Study questions on a minibinder for the YciL protein

The target is the YciL protein from Parvibaculaceae, and the binder is a minibinder of 78 residues.

Target sequence: MTQTNRLWIVLGTDYPDNLEKRMAARAAHFAYWESQKDADGKAIMQMGGPVTDEAGERMIGSMFLLRLPTLAQAQALLAEDPYVTQGVFETYEIRPWKWLVGTPETI

Starting binder sequence, the first incumbent: MLREIYRALRLIFSFPLGRHARLDAEEDGDDLIFTLTVLRSAVSPGQQRAIRIAAASAAEYYRKKYGARVRVDVRFVD

The predicted pose of the binder on its target:
Amino acid sequence: MTQTNRLWIVLGTDYPDNLEKRMAARAAHFAYWESQKDADGKAIMQMGGPVTDEAGERMIGSMFLLRLPTLAQAQALLAEDPYVTQGVFETYEIRPWKWLVGTPETI
Amino acid sequence: MLREIYRALRLIFSFPLGRHARLDAEEDGDDLIFTLTVLRSAVSPGQQRAIRIAAASAAEYYRKKYGARVRVDVRFVD
Repeated sequence: MTQTNRLWIVLGTDYPDNLEKRMAARAAHFAYWESQKDADGKAIMQMGGPVTDEAGERMIGSMFLLRLPTLAQAQALLAEDPYVTQGVFETYEIRPWKWLVGTPETI
Repeated sequence: MLREIYRALRLIFSFPLGRHARLDAEEDGDDLIFTLTVLRSAVSPGQQRAIRIAAASAAEYYRKKYGARVRVDVRFVD
């Protein structure tokens, strides 16, 4: 089935003092999104990383970008994210997004 | 399998450690052994505990996922 892909920005917010729980789930979380491919074998996760405190020192959440046709599909995949199922995120939101400017500087 | 797990572990430990940590991988018979060496001065005691939890959890995850003998050892060095 072919549907037009859209981009969905995800912002997850951790429970307070959640570092140990986040770190315990982190391998599963990365493997989960690595396994999420579209019908052409292309990655659904386009970019992502931790949200930090103002000093840039503590992880307090996540932000990432999903390439999927519908909000319902993004919601369904996110519900199975180990950061959701293992209680790392206290809350999360999903918003439609358009990639207009920028590629990340190479590291 | 070794390279796939190595890349995943690099990602897991990339923040906050960055250049303050090194990850080495080796095969010893059927064992896949990853050693994370962390500069002790770059981490707090709480971060040390979180790093040990992440290493143990990742090793358990990859043992289950691949049915493989995986170890992730953590060393804190001065």

Every structure and every outcome below is computed, and no experiment has confirmed any of them.

Problem: I12 sits on the binder's first helix, where its backbone hydrogen-bonds to target R26 and its side chain packs against target R26, A27 and F30. I53, on the second helix, packs against target E20 and A24. A variant carries I12→F and I53→V together. Would it outcompete the incumbent for the target?

Solution: No, it is predicted to lose by a wide margin, so the incumbent stays. The model no longer places the binder dependably, so no new contacts can be read for F12 or V53. One mutation adds bulk and an aromatic ring, while the other trims a greasy side chain. Either could plausibly hurt, and this variant cannot say which does.

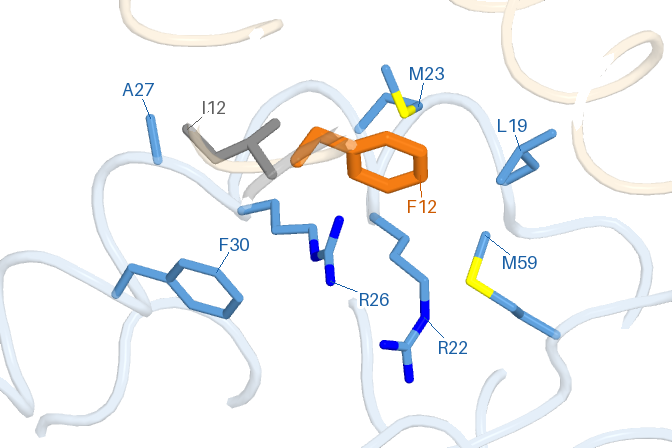
Close-up of I12→F, with the old side chain gray, the new one orange, and target residues including R26, A27 and F30 blue. Only one of the repeated predictions is pictured each time, with dashes for its possible hydrogen bonds; the discussion ignores those that don't recur across predictions.

Problem: G46 lies on the binder's second helix and has no steady contact with the target. The next variant is G46→E. Would you be so kind as to say whether it binds the target more tightly or more loosely than the incumbent does?

Solution: Neither; it is predicted to bind about as well, and the incumbent is kept. E46 only grazes target L19 and R58. A side chain with so little to touch probably has little to give or to take away, even when it brings a negative charge.

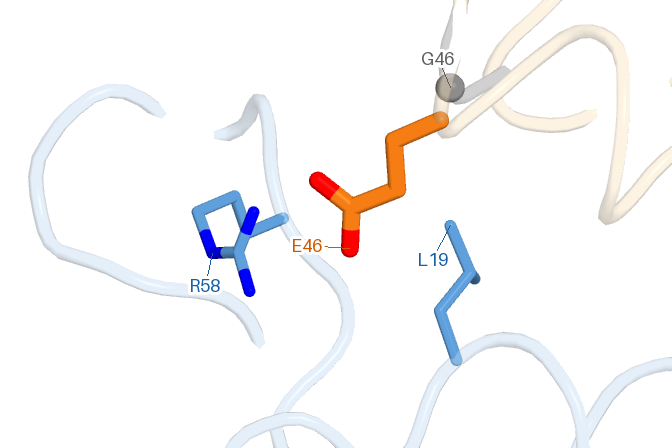
Close-up of G46→E, with target residues L19 and R58 drawn.

Problem: Three mutations come together here: I12→L, A50→L and K65→A. In the incumbent, I12 makes its backbone hydrogen bond to target R26 and packs against R26, A27 and F30. A50, on the second helix, packs against target L19 and M23, and K65, further along that helix, lightly touches target A31. Does this variant improve or worsen binding to the target?

Solution: It is predicted to improve it, so all three mutations carry forward. L12 keeps every contact that I12 had. L50 still packs against L19 and M23 and adds target E20, while the unchanged binder residue I53 now reaches M23 too. A65 has no steady contact. The larger greasy side chain at 50 is a likely contributor, since it covers more of a largely nonpolar patch, but the three mutations are not separated.

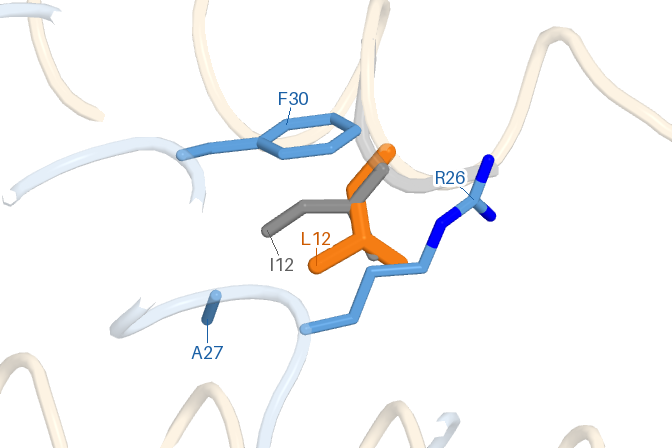
Close-up of I12→L, with target residues R26, A27 and F30 drawn.

Problem: L11 on the binder's first helix packs against target F30, and Y61 on the second helix packs against target A28 and A31. A variant makes L11→E and Y61→H. Would it outcompete the incumbent?

Solution: Probably not; it is predicted to bind worse, and neither mutation is kept. The contacts do not collapse. E11 still lies against F30, H61 packs against A27 and A28, and the side chain of binder S57 gains a hydrogen bond to the backbone of target A24. A likely cost is the charge that E11 places beside an aromatic, nonpolar ring, though the share due to H61 is unknown.

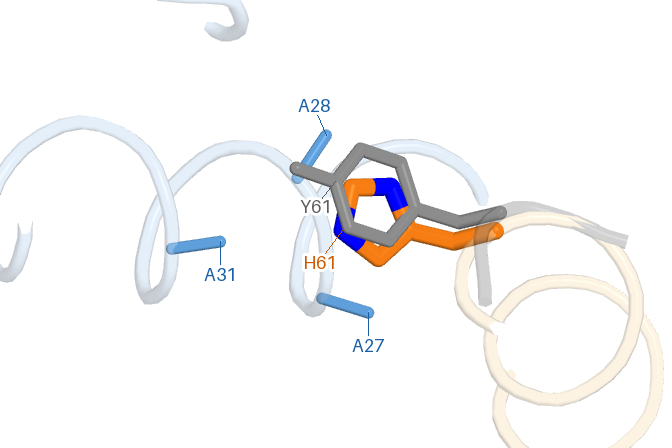
Close-up of Y61→H, with target residues A27, A28 and A31 drawn.

Problem: A58 and Y62 both sit on the binder's second helix, and each makes only light contact with target A27. The variant is A58→Y with Y62→M. Does it bind the target more tightly or more loosely than the incumbent?

Solution: More loosely, according to the prediction, so the incumbent stands. Y58 packs properly against A27, while M62 loses its steady contact with the target. More contact at one position does not guarantee a better interface. Perhaps tyrosine is simply too large where a small alanine sat, but the pair is tested only together.

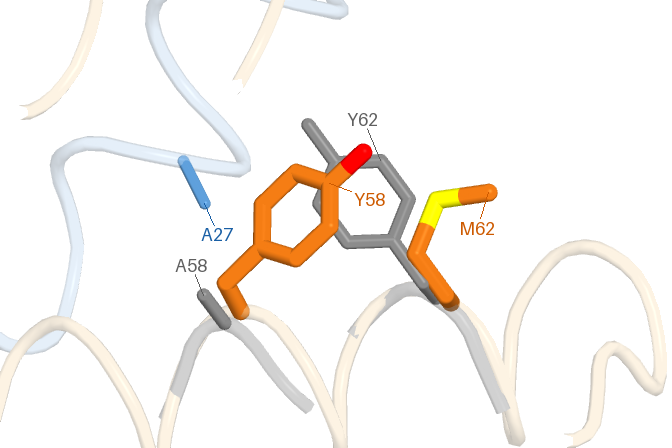
Close-up of A58→Y and Y62→M, with target residue A27 drawn.

Problem: The incumbent now has L12 on its first helix, with a backbone hydrogen bond to target R26 and a side chain packed against R26, A27 and F30. A variant makes the single mutation L12→F. Can you tell whether it improves or worsens binding?

Solution: It is predicted to worsen it severely, and L12 remains. F12 keeps the same listed contacts, including the backbone hydrogen bond, so the contacts do not explain the drop. The inference left is one of size and shape: a rigid aromatic ring may not suit a space that a flexible aliphatic chain fills well.

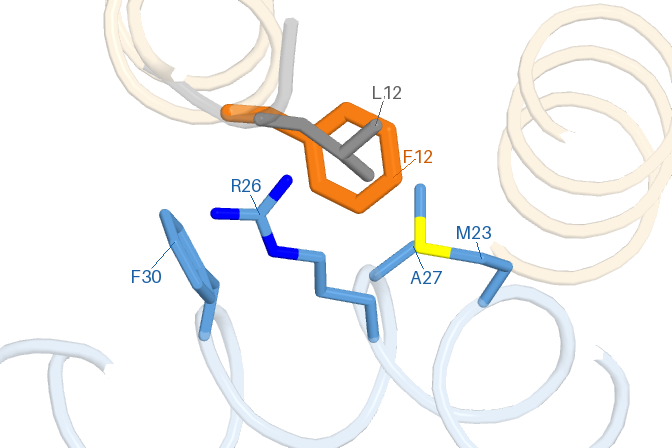
Close-up of L12→F, with target residues M23, R26, A27 and F30 drawn.

Problem: The next variant pairs L12→I with S57→K. L12 has the contacts just described, and S57, on the second helix, packs against target A24. Would this variant outcompete the incumbent?

Solution: Plausibly not; the two look evenly matched in the prediction, and the incumbent is kept. I12 holds all of L12's contacts, and K57 still packs against A24. Elsewhere, binder Y61 gains target A27 while I53 loses target M23. Isoleucine and leucine are both aliphatic and equal in size, which may be why position 12 appears to accept either.

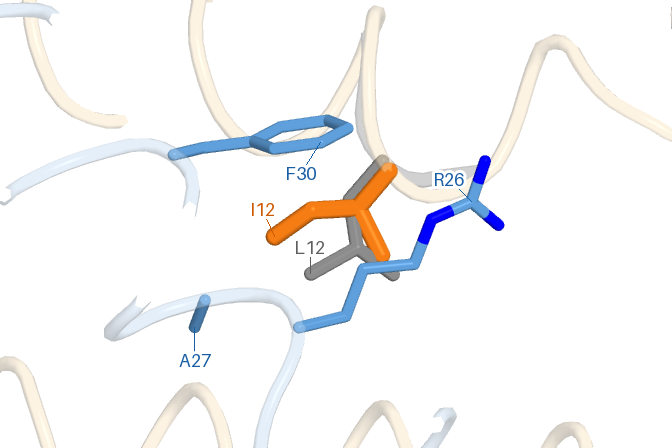
Close-up of L12→I, with target residues R26, A27 and F30 drawn.

Problem: Y61 on the binder's second helix packs against target A28 and A31. The variant Y61→A swaps this large aromatic side chain for a very small one. Is it expected to bind more tightly or more loosely than the incumbent?

Solution: More tightly, by prediction, and Y61→A carries forward. A61 packs against target A27 and A28. Its neighbors shift as well: the S57 side chain gains a hydrogen bond to the backbone of target A24, and Y62 now packs against A27. The likely reason is that a small residue lets the helix sit well against the target's own small alanines.

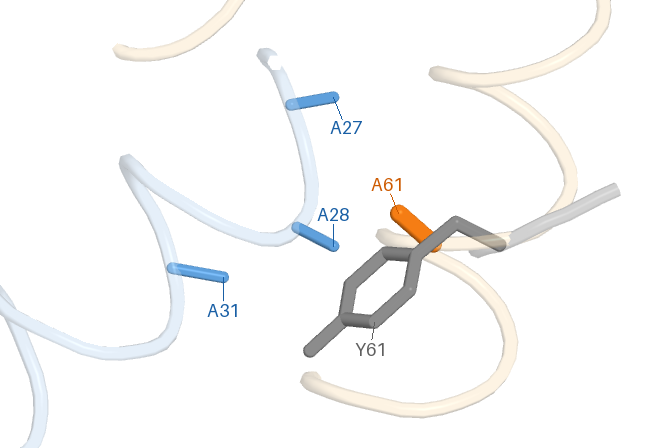
Close-up of Y61→A, with target residues A27, A28 and A31 drawn.

Problem: A8, on the binder's first helix, has no steady contact with the target. F15, in the loop after that helix, makes a backbone hydrogen bond to target R26 and packs against target P50, T52 and M59. A variant makes A8→K and F15→D. Does it improve or worsen binding?

Solution: It is predicted to worsen it greatly, and both mutations are dropped. K8 does form a salt bridge with target E34, but binder E4 now sits near that same glutamate with a like charge. D15 keeps only faint contact with R26 and P50. A small charged side chain is a poor replacement for a large aromatic one against P50 and M59, which probably outweighs the new salt bridge.

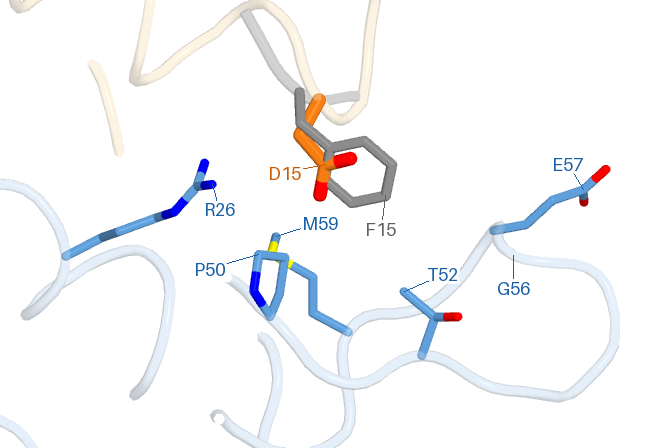
Close-up of F15→D, with target residues including R26, P50, T52 and M59 drawn.

Problem: A65, near the far end of the binder's second helix, lightly touches target A31. Would the A65→T variant outcompete the incumbent?

Solution: It is not expected to; the two are predicted to be about equal, and A65 stays. T65 has the same slight contact with A31. Threonine is only a little larger than alanine, and a residue at the fringe of the interface probably has little influence.

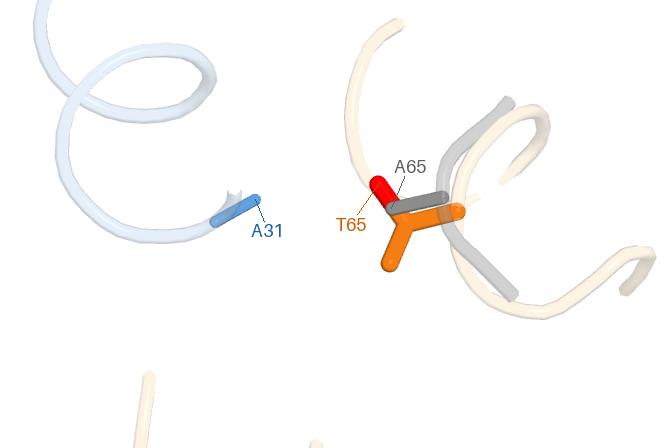
Close-up of A65→T, with target residue A31 drawn.

Problem: I53 on the binder's second helix packs against target E20, M23 and A24, while A58 makes light contact with target A27. The variant is I53→K with A58→E. Would you say it binds the target more tightly or more loosely than the incumbent?

Solution: Far more loosely, by prediction, so the incumbent is unchanged. The binder's placement becomes unreliable, and no contacts can be assigned to K53 or E58. Putting a charge where a greasy isoleucine met M23 and A24 is a likely fault, but E58 adds a second charge, and the two effects cannot be told apart.

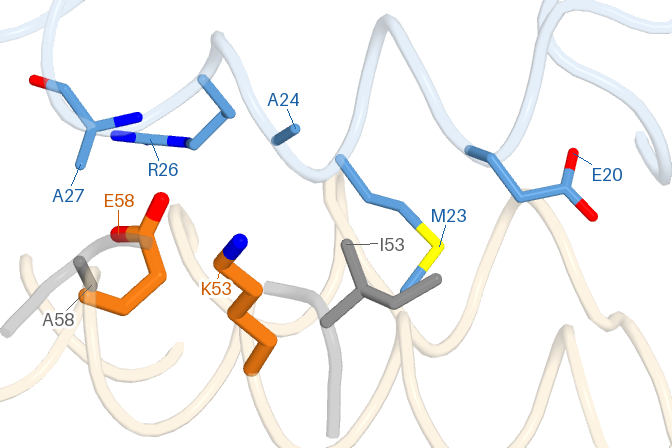
Close-up of I53→K and A58→E, with target residues including E20, M23, A24 and A27 drawn.

Problem: Three mutations on the binder's second helix are combined: R49→N, I53→H and A61→L. R49 forms a salt bridge with target E20, I53 packs against target E20, M23 and A24, and A61 packs against target A27 and A28. Does the variant improve or worsen binding?

Solution: It is predicted to worsen it by a large margin, and none of the three is kept. N49 has no steady contact, so the salt bridge is gone. H53 merely grazes A24, and L61 packs against A27 alone. S57's hydrogen bond to the backbone of A24 and Y62's packing on A27 also disappear. Losing both a charge pair and a greasy contact plausibly accounts for much of this, with no way to divide the blame.

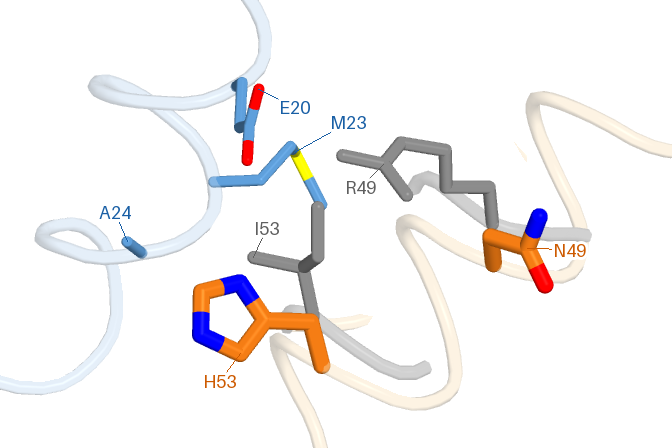
Close-up of I53→H and R49→N, with target residues E20, M23 and A24 drawn.

Problem: L12→F returns as a single mutation, now in an incumbent that carries A61 in place of Y61. L12 still has its backbone hydrogen bond to target R26 and its packing against R26, A27 and F30. Would this variant outcompete the incumbent?

Solution: No, it is predicted to fall far behind, and L12 stays. F12 again keeps all of L12's contacts, and the only listed loss is Y62's packing on target A27. That seems small beside the size of the drop, so the contacts explain little. The poor fit of an aromatic ring at position 12 remains an inference, now seen in two backgrounds.

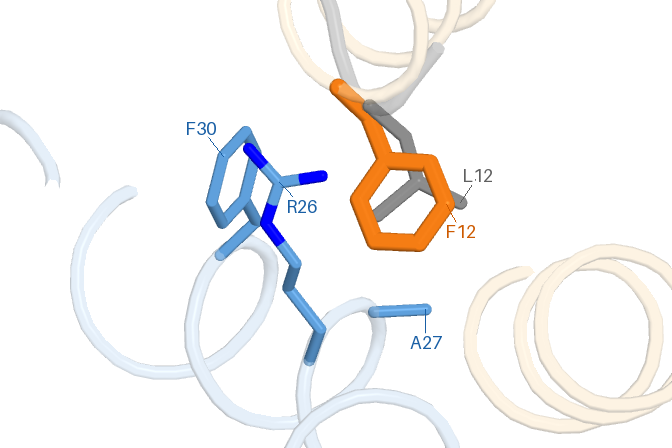
Close-up of L12→F, with target residues R26, A27 and F30 drawn.

Problem: A variant changes three greasy positions at once: L12→Y, F15→L and L50→M. L12 has the contacts given above, F15 makes a backbone hydrogen bond to target R26 and packs against P50, T52 and M59, and L50 packs against target L19, E20 and M23. Is it expected to bind more tightly or more loosely than the incumbent?

Solution: Much more loosely, by prediction, and the incumbent holds. The model gives no trustworthy placement, so the new side chains have no contacts to discuss. Y12 is another aromatic residue at a position where phenylalanine alone fares badly, which makes it a reasonable suspect, but the other two mutations may contribute.

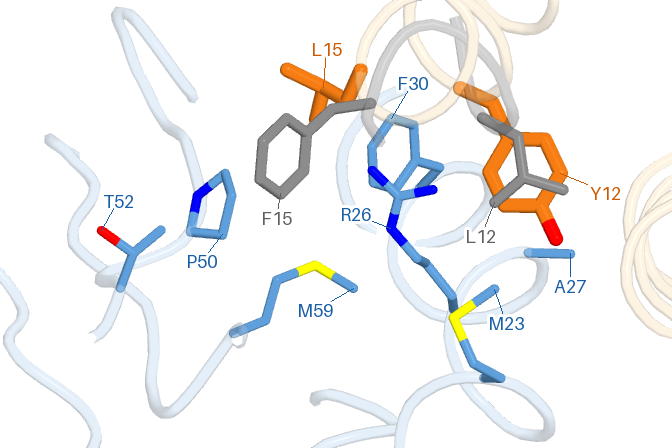
Close-up of F15→L and L12→Y, with target residues including R26, F30, P50 and M59 drawn.

Problem: E4, on the binder's first helix, has no steady contact with the target. A54, on the second helix, packs against target M23. The variant is E4→R with A54→Q. Does it improve or worsen binding?

Solution: It is predicted to improve it, and both mutations carry forward. R4 still has no steady contact. Q54 keeps its packing on M23 and adds a side-chain hydrogen bond to target R26, and the S57 side chain gains one to the backbone of M23. Glutamine, long and polar, can plausibly serve a greasy neighbor and a charged one together. Any share due to R4 is unresolved.

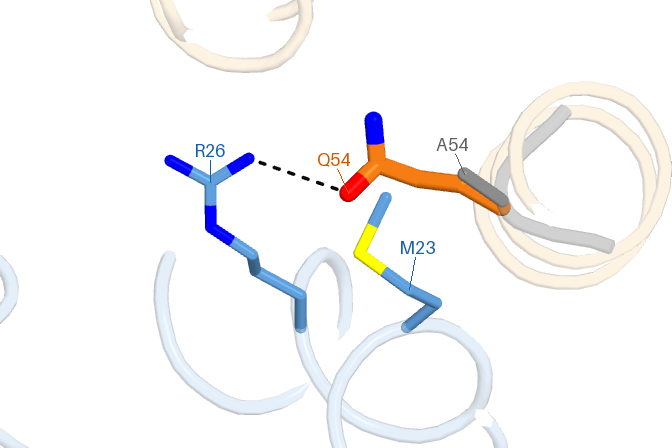
Close-up of A54→Q, with target residues M23 and R26 drawn.

Problem: F15, in the loop after the first helix, packs against target P50, T52 and M59 in the new incumbent. The single mutation F15→L is tried. Would this variant outcompete the incumbent?

Solution: Probably not; it is predicted to bind worse, and F15 stays. L15 still packs against P50 and M59 but loses T52. Leucine is greasy but smaller and has no ring, so it likely covers less of this loop surface.

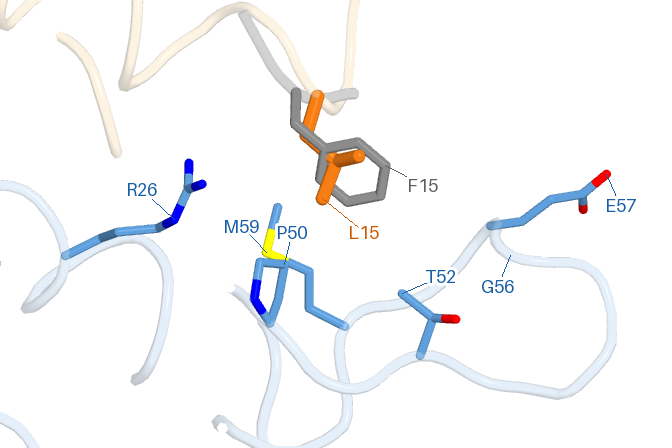
Close-up of F15→L, with target residues including P50, T52 and M59 drawn.

Problem: G46→E is tried again, in the present incumbent. G46 has no steady contact with the target. Does the variant bind more tightly or more loosely?

Solution: Neither, by prediction; it binds about as well, and G46 is kept. E46 has no steady contact either, which fits the lack of any clear effect.

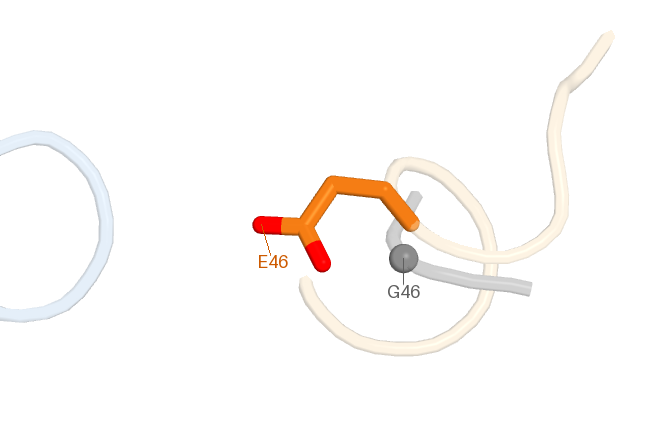
Close-up of G46→E; no target residue is close enough to be drawn.

Problem: A variant combines A8→M, A21→G and S57→G. A8 on the first helix and A21 on the first strand have no steady contact with the target. The S57 side chain hydrogen-bonds to the backbone of target M23 and A24, and the residue packs against A24. Does the variant improve or worsen binding?

Solution: Neither; it is predicted to be neutral, and the incumbent stays. M8 packs against target F30, A31 and E34, and binder R4 forms a salt bridge with E34. Against that, G57 keeps only faint contact with A24 and A27, having no side chain to hydrogen-bond, and F15 trades P50 and T52 for M23. Gains and losses may roughly cancel.

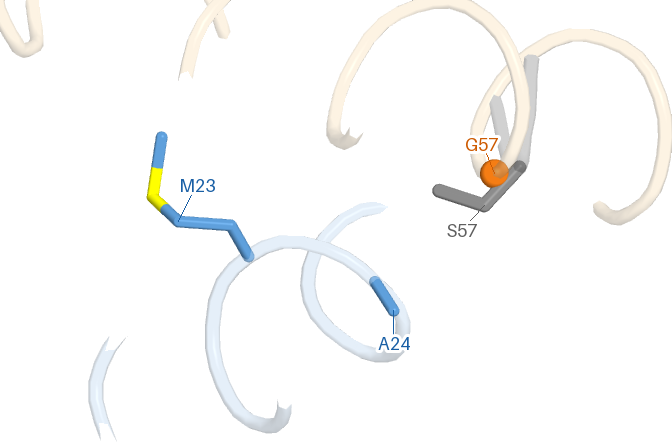
Close-up of S57→G, with target residues M23 and A24 drawn.

Problem: R7, on the binder's first helix, has no steady contact with the target, and S57 has the hydrogen bonds and packing just described. The variant is R7→E with S57→D. Would it outcompete the incumbent?

Solution: No, it is predicted to lose heavily, and neither mutation is kept. The placement is no longer dependable, so the contacts cannot explain the result. Both mutations make the binder more negative, which may matter, but the pair leaves the cause open.

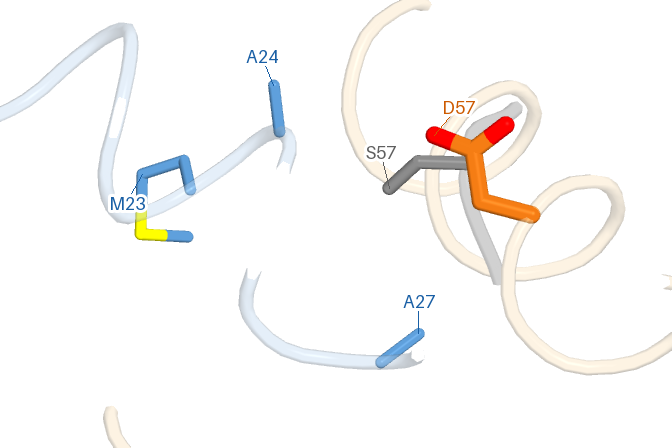
Close-up of S57→D, with target residues M23, A24 and A27 drawn.

The overall best is therefore the incumbent that holds after this variant. It differs from the starting binder by E4→R, I12→L, A50→L, A54→Q, Y61→A and K65→A, and is predicted to bind far better than the start.

Best binder sequence: MLRRIYRALRLLFSFPLGRHARLDAEEDGDDLIFTLTVLRSAVSPGQQRLIRIQAASAAEAYRKAYGARVRVDVRFVD

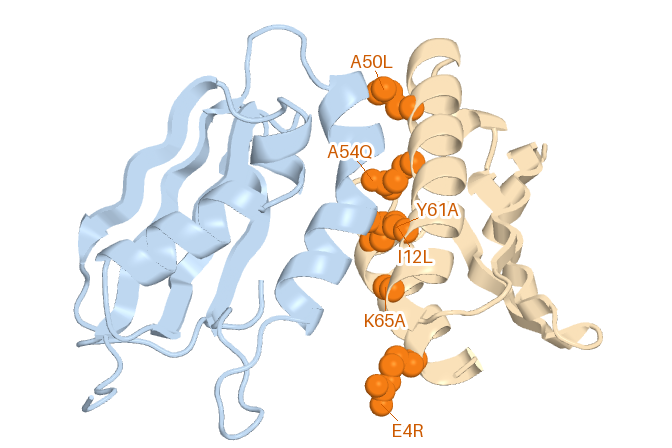
The whole final complex, with the target pale blue, the binder pale orange, and the side chains that differ from the start shown as orange spheres.

What does this target want from a binder? The predictions favor greasy side chains set against its helical patch of L19, M23, A24, A27, F30 and A31. Binder position 12 wants an aliphatic residue: leucine and isoleucine both appear acceptable, while phenylalanine alone is costly twice. Position 15 wants phenylalanine against P50, T52 and M59. Leucine alone is worse there, and aspartate fares badly in company with another mutation.

On the second helix, position 61 favors alanine over tyrosine, and the larger side chains tried there never help. Leucine at 50 and isoleucine at 53 look well suited, as does leucine at 11 against F30, but every test of these positions came with other mutations. The same doubt covers glutamine at 54, which meets both M23 and R26, and arginine at 49, which pairs with E20.

Positions 46 and 65 tolerate the changes tried alone. Serine at 57 makes hydrogen bonds, yet variants with lysine or glycine there hold level, so those bonds do not look essential. The predictions advise against aromatic rings at 12, charges in the greasy contacts, and bulk at 61. They also warn that a new contact, even a salt bridge, need not make a better binder.